# Reading side-chain substitutions in an antibody against a Gcp-like domain

The target is a Gcp-like domain-containing protein from the Microgenomates group.

Target sequence: MRLYIDTSDAEKVEVVLKKDSQEIDTKVAKNRYGSQVLLYLITDLLKMNTLEFRDLKEIEVNTGPGSFTGLRVGVSVANALGLALNILVNGKKQEVNLRYT

Starting antibody Fv, with heavy and light chains each numbered sequentially: VH: EVQLVESGGGLVQPGGSLRLSCAASGFTVSDFKMNWVRQAPGKGLEWVGEIKSSFAGSTTHYAESVKGRFTISRDDSKNSLYLQMNSLKTEDTAVYYCARLGPIRVSYGGGRQYTVPWGQGTTVTVSS VL: DIVMTQTPLSLSVTPGQPASISCKSSQSLDGLYGVNSLNWVLQKPGQSPQRLIYEFYFRDSGVPDRFSGSGSGTDFTLKISRVEAEDVGVYYCMQRRNPPTFGQGTKLEIK

Structure prediction before any mutation:
Amino acid sequence: MRLYIDTSDAEKVEVVLKKDSQEIDTKVAKNRYGSQVLLYLITDLLKMNTLEFRDLKEIEVNTGPGSFTGLRVGVSVANALGLALNILVNGKKQEVNLRYT
Amino acid sequence: EVQLVESGGGLVQPGGSLRLSCAASGFTVSDFKMNWVRQAPGKGLEWVGEIKSSFAGSTTHYAESVKGRFTISRDDSKNSLYLQMNSLKTEDTAVYYCARLGPIRVSYGGGRQYTVPWGQGTTVTVSS
Amino acid sequence: DIVMTQTPLSLSVTPGQPASISCKSSQSLDGLYGVNSLNWVLQKPGQSPQRLIYEFYFRDSGVPDRFSGSGSGTDFTLKISRVEAEDVGVYYCMQRRNPPTFGQGTKLEIK
């Protein structure tokens, strides 16, 4: 099971639960530029699908282009989850970085 | 292309049984929570029940009005969802839809997004 | 189960005029930080239902920008800024928590 995080849009935050190439479920919220909001959204998505964080095998995160403040939040949360769960972020063990236009 | 097609509706007497089918294409049905929703003539939409994805244990839940009488199942080899309806009542008369109720996809960067697919429905009439 | 109550149940509107549909839930749909699971669905005459608004704020692709959702807690509103002939049908609010539940529907007609 993979988690996709997209915080590139200034108006919304999207988290997507994936299995292989399929998007299984999605949660979207108004962008509030906070890691607590994003973590809640991820937790809610997992709960709605009877999953725990330990069921995640990889994190994917949008690194840009897009909203700088939003991207910082998304990348920071993705890197923190990758470290805490000992799983890949964008296919890498090391932290991913923001991409500016 | 994501598509859902219901079938198996018909006329049945009170106390009878009927099995509805929902054929899915364009996605793997076992990867998603699937729902049955019904609409009595001239009335609104009513959720009937769900079957969770395979990774969530394929568990089922039902509305109180149908619990104990209706059973949802899935056949992965046919990519199909079923509603077995037993002990039918006149109140069960409705058009029955199968549906994914969550979003299919939302992406940044423009382009068209798919709506959550609903099937065309199949009509069940329970009458003496 | 969360009961969803819509008002009005029927609405007749002159083309070009605004319309507003209310939906009230029996429990708060707000999560932390304003996250919720409210959707708006339209069933046009003779058609299957289709989603308009998901996760409270977001229009589905292809839905005109004259449709908007607002509200919080237990009180939610769908607004149509300028009703067009293609907007006729029955509008439902729906929450997709377990179990999913629908409002009674609001029939929109053109005068």

Every structure and every effect on binding described here is computed rather than measured.

## Heavy Y108V and V116D, light L32P

Following heavy Y108V, heavy V116D and light L32P, how does the variant compare with its parent, the starting design? It is predicted to bind comparably. Neither heavy position touches the target steadily, before or after. Light Pro32 rests against Tyr40 in the target's helix as leucine did, so a smaller nonpolar side chain seems sufficient. Only improvements are carried forward, so the parent stays.

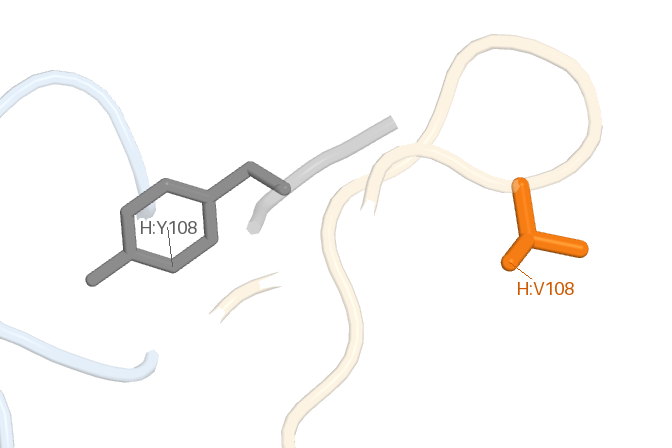
Heavy Y108V, with the old binder laid onto the new pose, the old side chain gray and the new one orange; target residues, blue in close-ups, are too distant to appear here. Only one of the repeated predictions is pictured each time, with dashes for its possible hydrogen bonds; only those that persist from model to model count as bonds in the text.

## Heavy D31G and F55K, light F58W

Tighter or looser binding after heavy D31G, heavy F55K and light F58W? Looser, by prediction, and the parent stays. In the parent, heavy Asp31 forms a salt bridge with target Lys19, heavy Phe55 covers target Met1, Ile24 and Leu51, and light Phe58 lies across the target's strands. The variant cannot be placed reliably, so its contacts are unknown. Removing the salt bridge or putting a charge on a hydrophobic patch could each be costly.

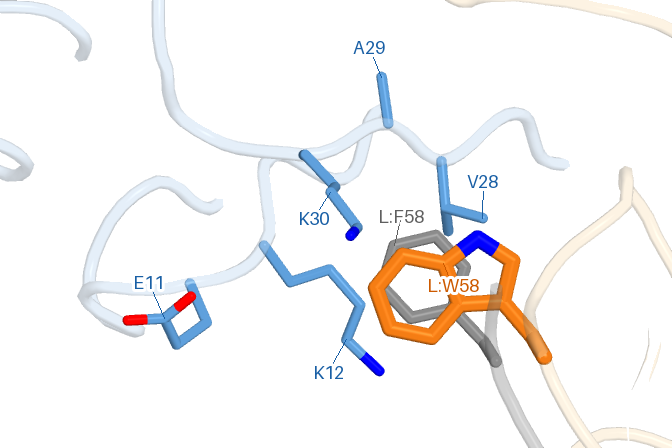
Light F58W with target Glu11, Lys12, Val28, Ala29 and Lys30.

## Heavy Y108N, light R96Q

True or false: with heavy Y108N and light R96Q, the variant no longer binds as well as the parent? False; it is expected to bind about as well, and is set aside. Light Arg96 paired with target Asp25, hydrogen-bonded to the Thr26 backbone and touched Met48. Glutamine keeps none of this, and heavy position 108 remains unengaged. New contacts from heavy Lys52 and Ala56 to target Met48 and Asn49 may compensate.

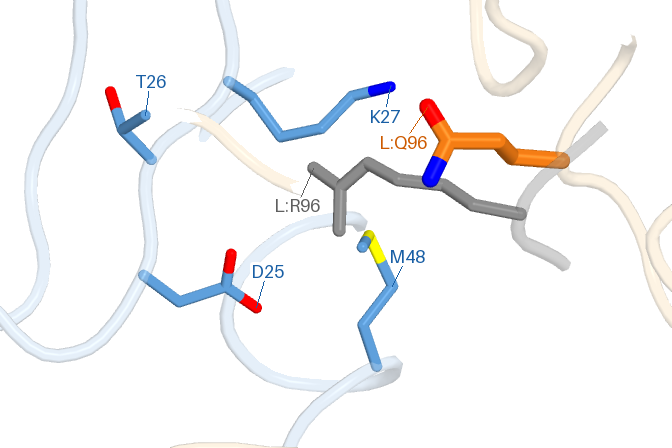
Light R96Q with target Asp25, Thr26, Lys27 and Met48.

## Heavy V106T, light F58W

Could heavy V106T and light F58W give the antibody a tighter hold? No, the modelled hold stays similar, and neither is kept. Heavy position 106 only grazes the target in either form. Light Trp58 retains phenylalanine's contacts with target Lys12, Val28 and Lys30 but loses Ala29. This strand surface apparently accepts a larger aromatic ring without rewarding it.

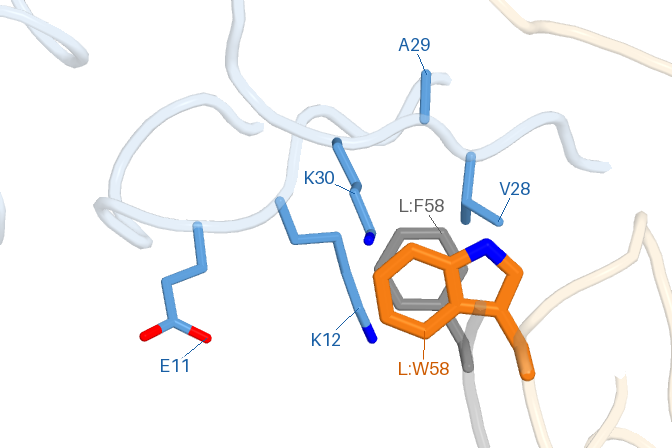
Light F58W beside target Lys12, Val28, Ala29 and Lys30.

## Heavy V106T, light L32F and E55R

Following heavy V106T, light L32F and light E55R, how does binding compare with the parent's? It is predicted to be worse, so the variant is dropped. Light Glu55 formed a salt bridge with target Lys27, and arginine would put two positive charges together. That is a plausible cause, though light Phe32 might also crowd target Tyr40. No dependable arrangement of the complex emerges to settle it.

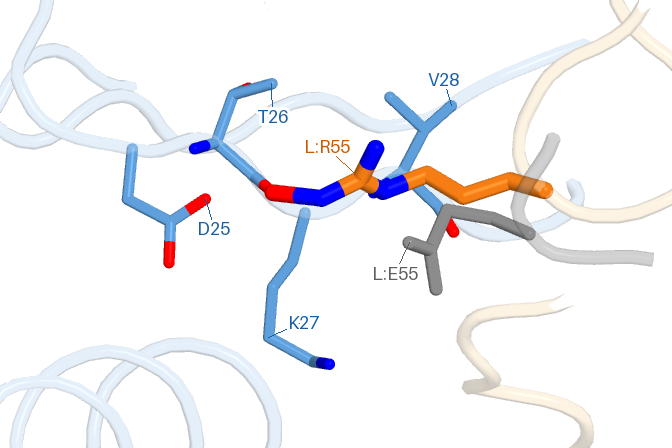
Light E55R with target Asp25, Thr26, Lys27 and Val28.

## Heavy F55L and Y108H

Tighter or looser after heavy F55L and Y108H? Neither, really, in the prediction, and the parent stays. Heavy Leu55, in CDR-H2, loses target Ile24 but still meets Met1 and Leu51, suggesting that this patch does not require an aromatic ring. Heavy His108, like the tyrosine before it, finds no steady partner.

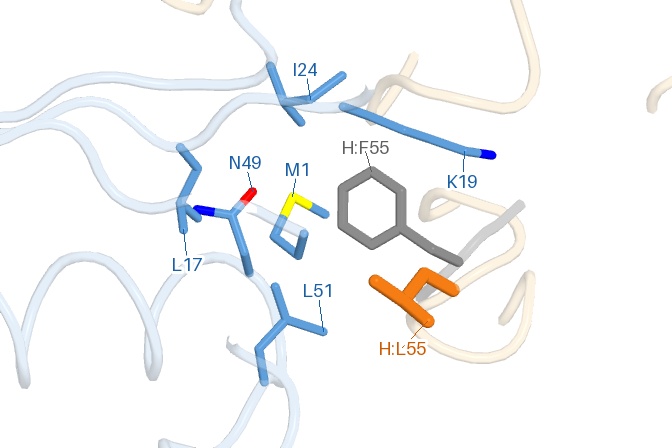
Heavy F55L with target residues including Met1, Ile24 and Leu51.

## Heavy F55H and R105K

True or false: heavy F55H and R105K leave the variant binding less well than the parent? False; computed binding is about equal, and neither is adopted. Heavy His55 also keeps target Met1 and Leu51 while losing Ile24. Heavy Lys105 trades arginine's salt bridge to target Glu23 for one to Glu14. With both acids in reach, either positive side chain can find a partner.

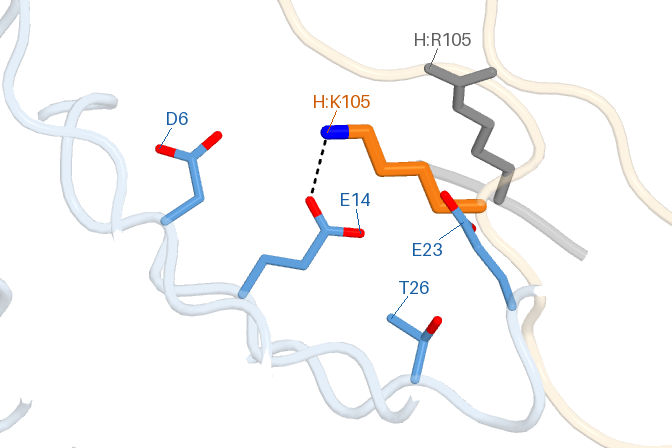
Heavy R105K with target Asp6, Glu14, Glu23 and Thr26.

## Heavy P103N, light F56Y

Could heavy P103N and light F56Y tighten the hold? Yes, the predicted hold is tighter, and this variant becomes the parent. Heavy Pro103, in CDR-H3, simply leaned on target Thr26. Asparagine keeps that contact and adds backbone hydrogen bonds with target Asp25 and Thr26. Proline lacks a backbone NH and restricts a loop's shape, so replacing it may let the loop pair with this strand. Light Tyr56 only brushes target Lys30, but its share cannot be separated. Elsewhere, light Ser37 gains a hydrogen bond to target Lys27.

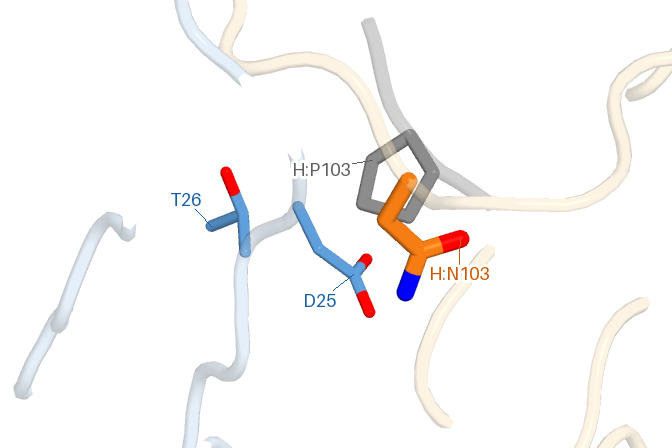
Heavy P103N with target Asp25 and Thr26.

## Heavy R105H, light Y33H

Following heavy R105H and light Y33H, how does the variant compare with the new parent? It is modelled to bind comparably and is not kept. Heavy His105 still touches target Glu23 but loses arginine's salt bridge and backbone hydrogen bond to it. Light His33 keeps target Gln36 and Val37 while releasing Tyr40. Added packing by other heavy residues around target Glu23 and Ile24 may offset these losses.

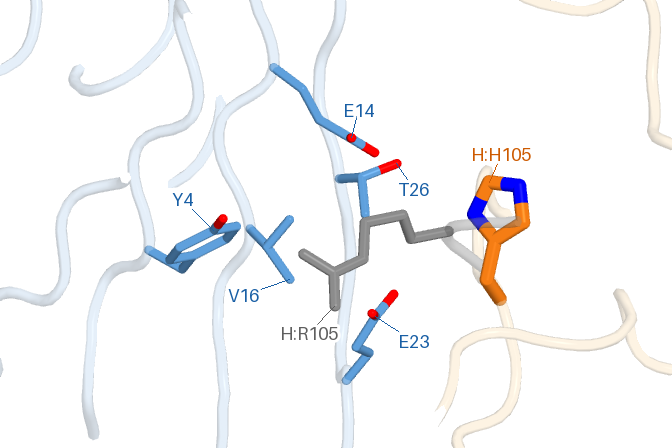
Heavy R105H with target Tyr4, Glu14, Val16, Glu23 and Thr26.

## Heavy F55G, light Y33H

Tighter or looser after heavy F55G and light Y33H? Looser, as computed, so the parent stays. Heavy Phe55 lay against target Met1, Leu51 and Asp55, whereas glycine scarcely reaches Leu51. Light His33 again loses target Tyr40, this time adding a backbone hydrogen bond to Arg32. Since the previous variant tolerated Y33H, the uncovered hydrophobic patch is the likelier cause.

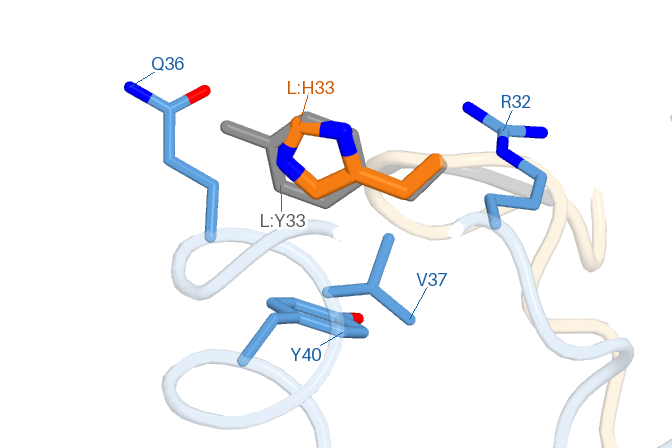
Light Y33H with target Arg32, Gln36, Val37 and Tyr40.

## Heavy A56L and N103R, light Y57N

True or false: with heavy A56L, heavy N103R and light Y57N, binding falls short of the parent's? True; it is predicted to be far weaker, and the variant is dropped. In the parent, heavy Ala56 touches target Thr50, heavy Asn103 bonds to target Asp25 and Thr26, and light Tyr57 lies along target Lys30. The bulkier heavy residues might not fit, and light Asn57 offers less surface. Without a trustworthy model of the complex, these remain guesses.

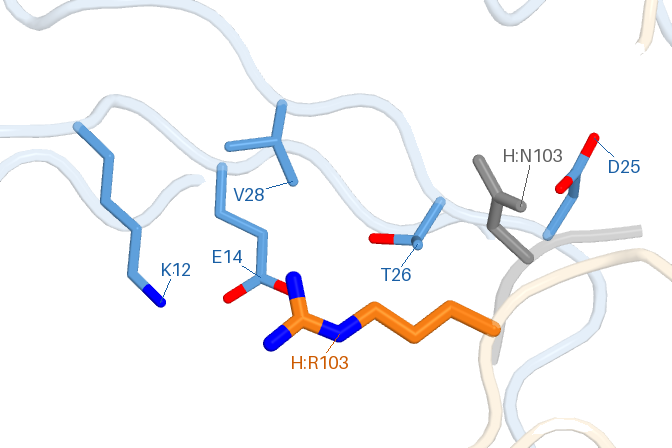
Heavy N103R with target Lys12, Glu14, Asp25, Thr26 and Val28.

## Light N36I and N98S

Could light N36I and N98S give a tighter hold? No, the expected hold is similar, and the parent stays. Light Ile36 gives up asparagine's backbone hydrogen bond with target Lys27, while light position 98 has no steady contact either way. That bond appears dispensable here.

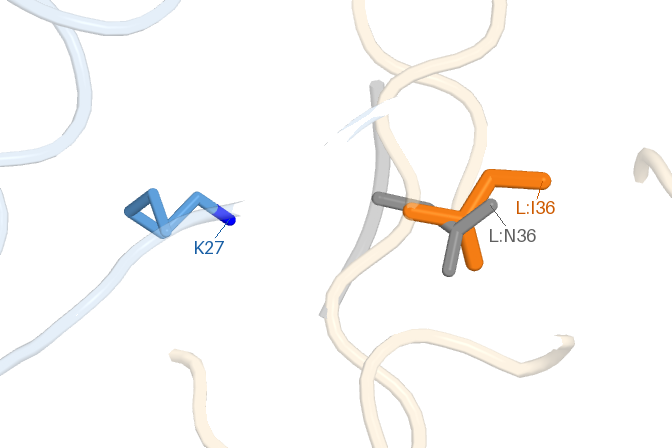
Light N36I with target Lys27.

## Heavy K52R, G102P and I104V

Following heavy K52R, G102P and I104V, how does binding compare? It is predicted to be much the same, and none is kept. Heavy Arg52 preserves the hydrogen bond to target Thr50, and heavy Pro102 loses glycine's faint touch on target Asp25. Heavy Val104 settles onto target Ile24, Asp25 and Thr26, where isoleucine only skimmed the strand, but heavy Asn103 loses its contacts. The loop seems to exchange one grip for another.

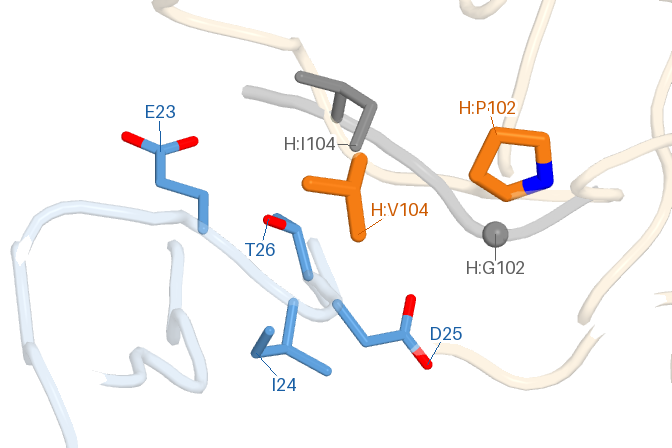
Heavy I104V and G102P with target Glu23, Ile24, Asp25 and Thr26.

## Heavy D31N, light L32P

Tighter or looser after heavy D31N and light L32P? Neither, by computation, so the parent is unchanged. Heavy Asn31 replaces the salt bridge to target Lys19 with a hydrogen bond to Gln22 and contact with Ile24, suggesting that the negative charge is optional. Light Pro32 again takes leucine's place against target Tyr40.

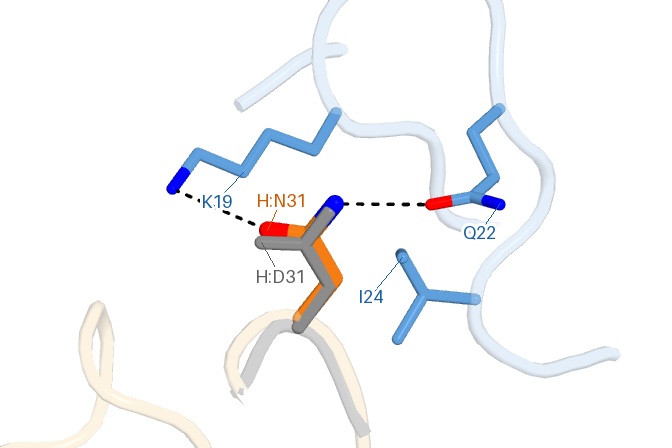
Heavy D31N with target Lys19, Gln22 and Ile24.

## Light G31V, F58E and R96Y

True or false: with light G31V, F58E and R96Y, the variant no longer matches the parent? True, it is modelled to bind less well and is dropped. Light Val31 makes fuller contact with target Tyr40. Light Glu58 gains a salt bridge to target Lys12 but uncovers Ala29 and Lys30. Light Tyr96 keeps target Met48 while losing the polar links to Asp25 and Thr26. Because an earlier variant tolerated R96Q, suspicion leans toward the lost ring at light 58, though no substitution is isolated.

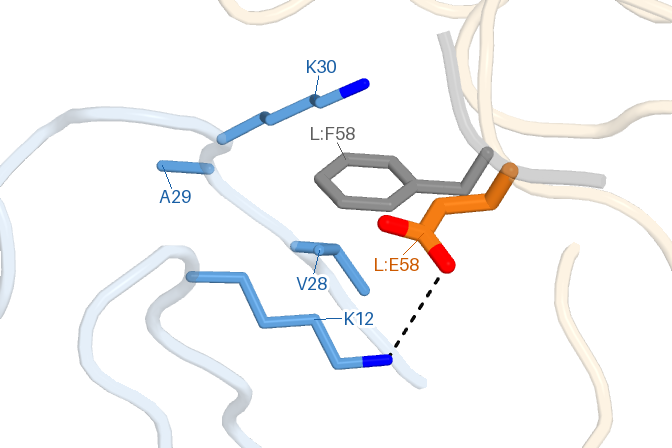
Light F58E with target Lys12, Val28, Ala29 and Lys30.

## Heavy F32Y and I104V

Could heavy F32Y and I104V strengthen the hold? Yes, the predicted hold is far tighter, and both pass into the new parent. Heavy Phe32, in CDR-H1, sat against target Gln22 and Ile24. Tyrosine, the same ring with a hydroxyl, keeps Ile24 and hydrogen-bonds to target Gln22 and the Glu23 backbone. Heavy Val104 only skims the strand, as isoleucine did. The contacts point to tyrosine, whose mix of packing and polarity suits an exposed strand, but valine may contribute.

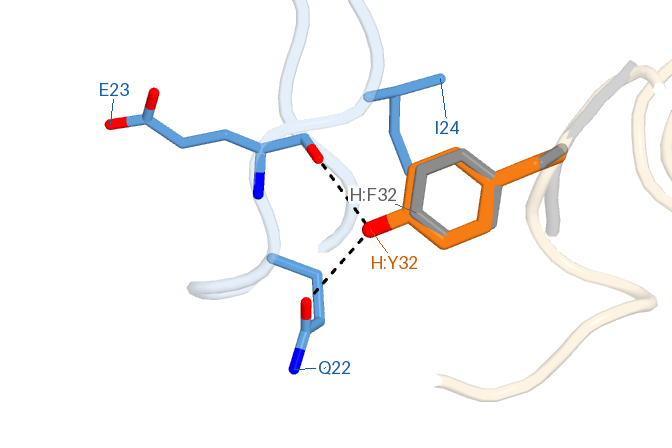
Heavy F32Y with target Gln22, Glu23 and Ile24.

## Heavy D31L and S53A, light L32P

Following heavy D31L, heavy S53A and light L32P, how does the variant compare with that parent? It is predicted to bind better, and all three are carried forward. Heavy Leu31 gives up the salt bridge and nestles against target Lys19 and Gln22, whose carbon chains offer nonpolar surface. Heavy position 53 still has no steady contact, and light Pro32 keeps target Tyr40. Meanwhile, heavy Phe55 regains target Ile24, and heavy Tyr32 loses its bond to target Gln22. Better packing may explain the gain, but the credit belongs to the set.

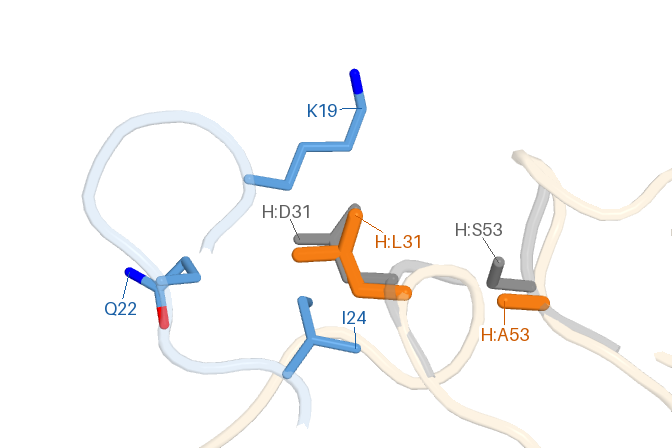
Heavy D31L and S53A with target Lys19, Gln22 and Ile24.

## Light R96K and R97K

Tighter or looser after light R96K and R97K? Looser, in the prediction, so the parent stays. These CDR-L3 arginines formed salt bridges with target Asp25 and Asp44, respectively, and both touched Met48. Neither lysine makes a steady contact, and heavy Asn103 and light Asn36 each lose a backbone hydrogen bond. Charge alone seems insufficient, perhaps because arginine reaches farther and has a broad, flat hydrogen-bonding tip. The earlier tolerance of R96Q suggests that light Arg97, or the double loss, matters most.

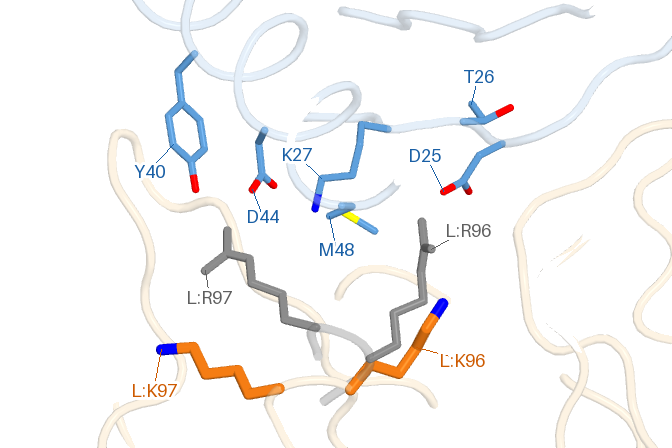
Light R96K and R97K with target residues including Asp25, Thr26, Asp44 and Met48.

## The resulting design and what the target wants

The best design carries heavy D31L, F32Y, S53A, P103N and I104V with light L32P and F56Y. It is predicted to bind far better than the start, with a confidently modelled interface.

Final sequence: VH: EVQLVESGGGLVQPGGSLRLSCAASGFTVSLYKMNWVRQAPGKGLEWVGEIKASFAGSTTHYAESVKGRFTISRDDSKNSLYLQMNSLKTEDTAVYYCARLGNVRVSYGGGRQYTVPWGQGTTVTVSS VL: DIVMTQTPLSLSVTPGQPASISCKSSQSLDGPYGVNSLNWVLQKPGQSPQRLIYEYYFRDSGVPDRFSGSGSGTDFTLKISRVEAEDVGVYYCMQRRNPPTFGQGTKLEIK

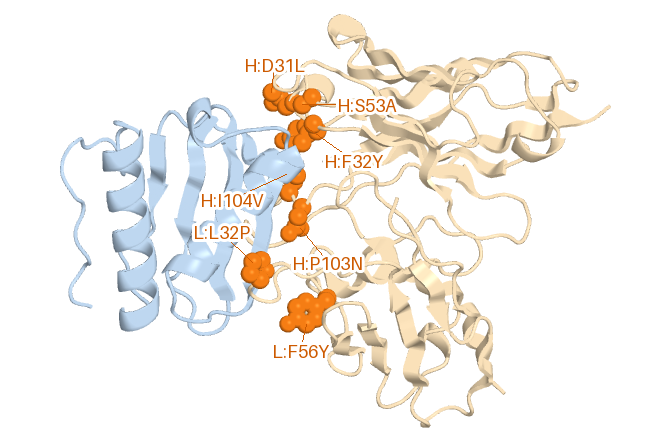
The whole final complex, with the target pale blue, the antibody pale orange and side chains that differ from the start as orange spheres.

The predictions favor a binder that combines packing with backbone hydrogen bonds along the target strand from Gln22 to Lys30. Tyrosine at heavy 32 and asparagine at heavy 103 supply both, and leucine at heavy 31 adds nonpolar contact, although each arrived alongside other substitutions.

Around that strand, they favor a side chain at heavy 55 that covers target Met1 and Leu51, as phenylalanine, leucine and histidine do, and an aromatic ring at light 58. Light Pro32, Tyr33 and Val35 cover the helix around target Tyr40. The favored charge pairs are light Glu55 with target Lys27, and light Arg96 and Arg97 with target Asp25 and Asp44. Heavy Arg105 pairs with target Glu14 and Glu23 but appears more forgiving.

The changes to avoid, each seen only in combination, are glycine or lysine at heavy 55, arginine at heavy 103, charge reversal at light 55, loss of the ring at light 58, and lysines in place of both CDR-L3 arginines.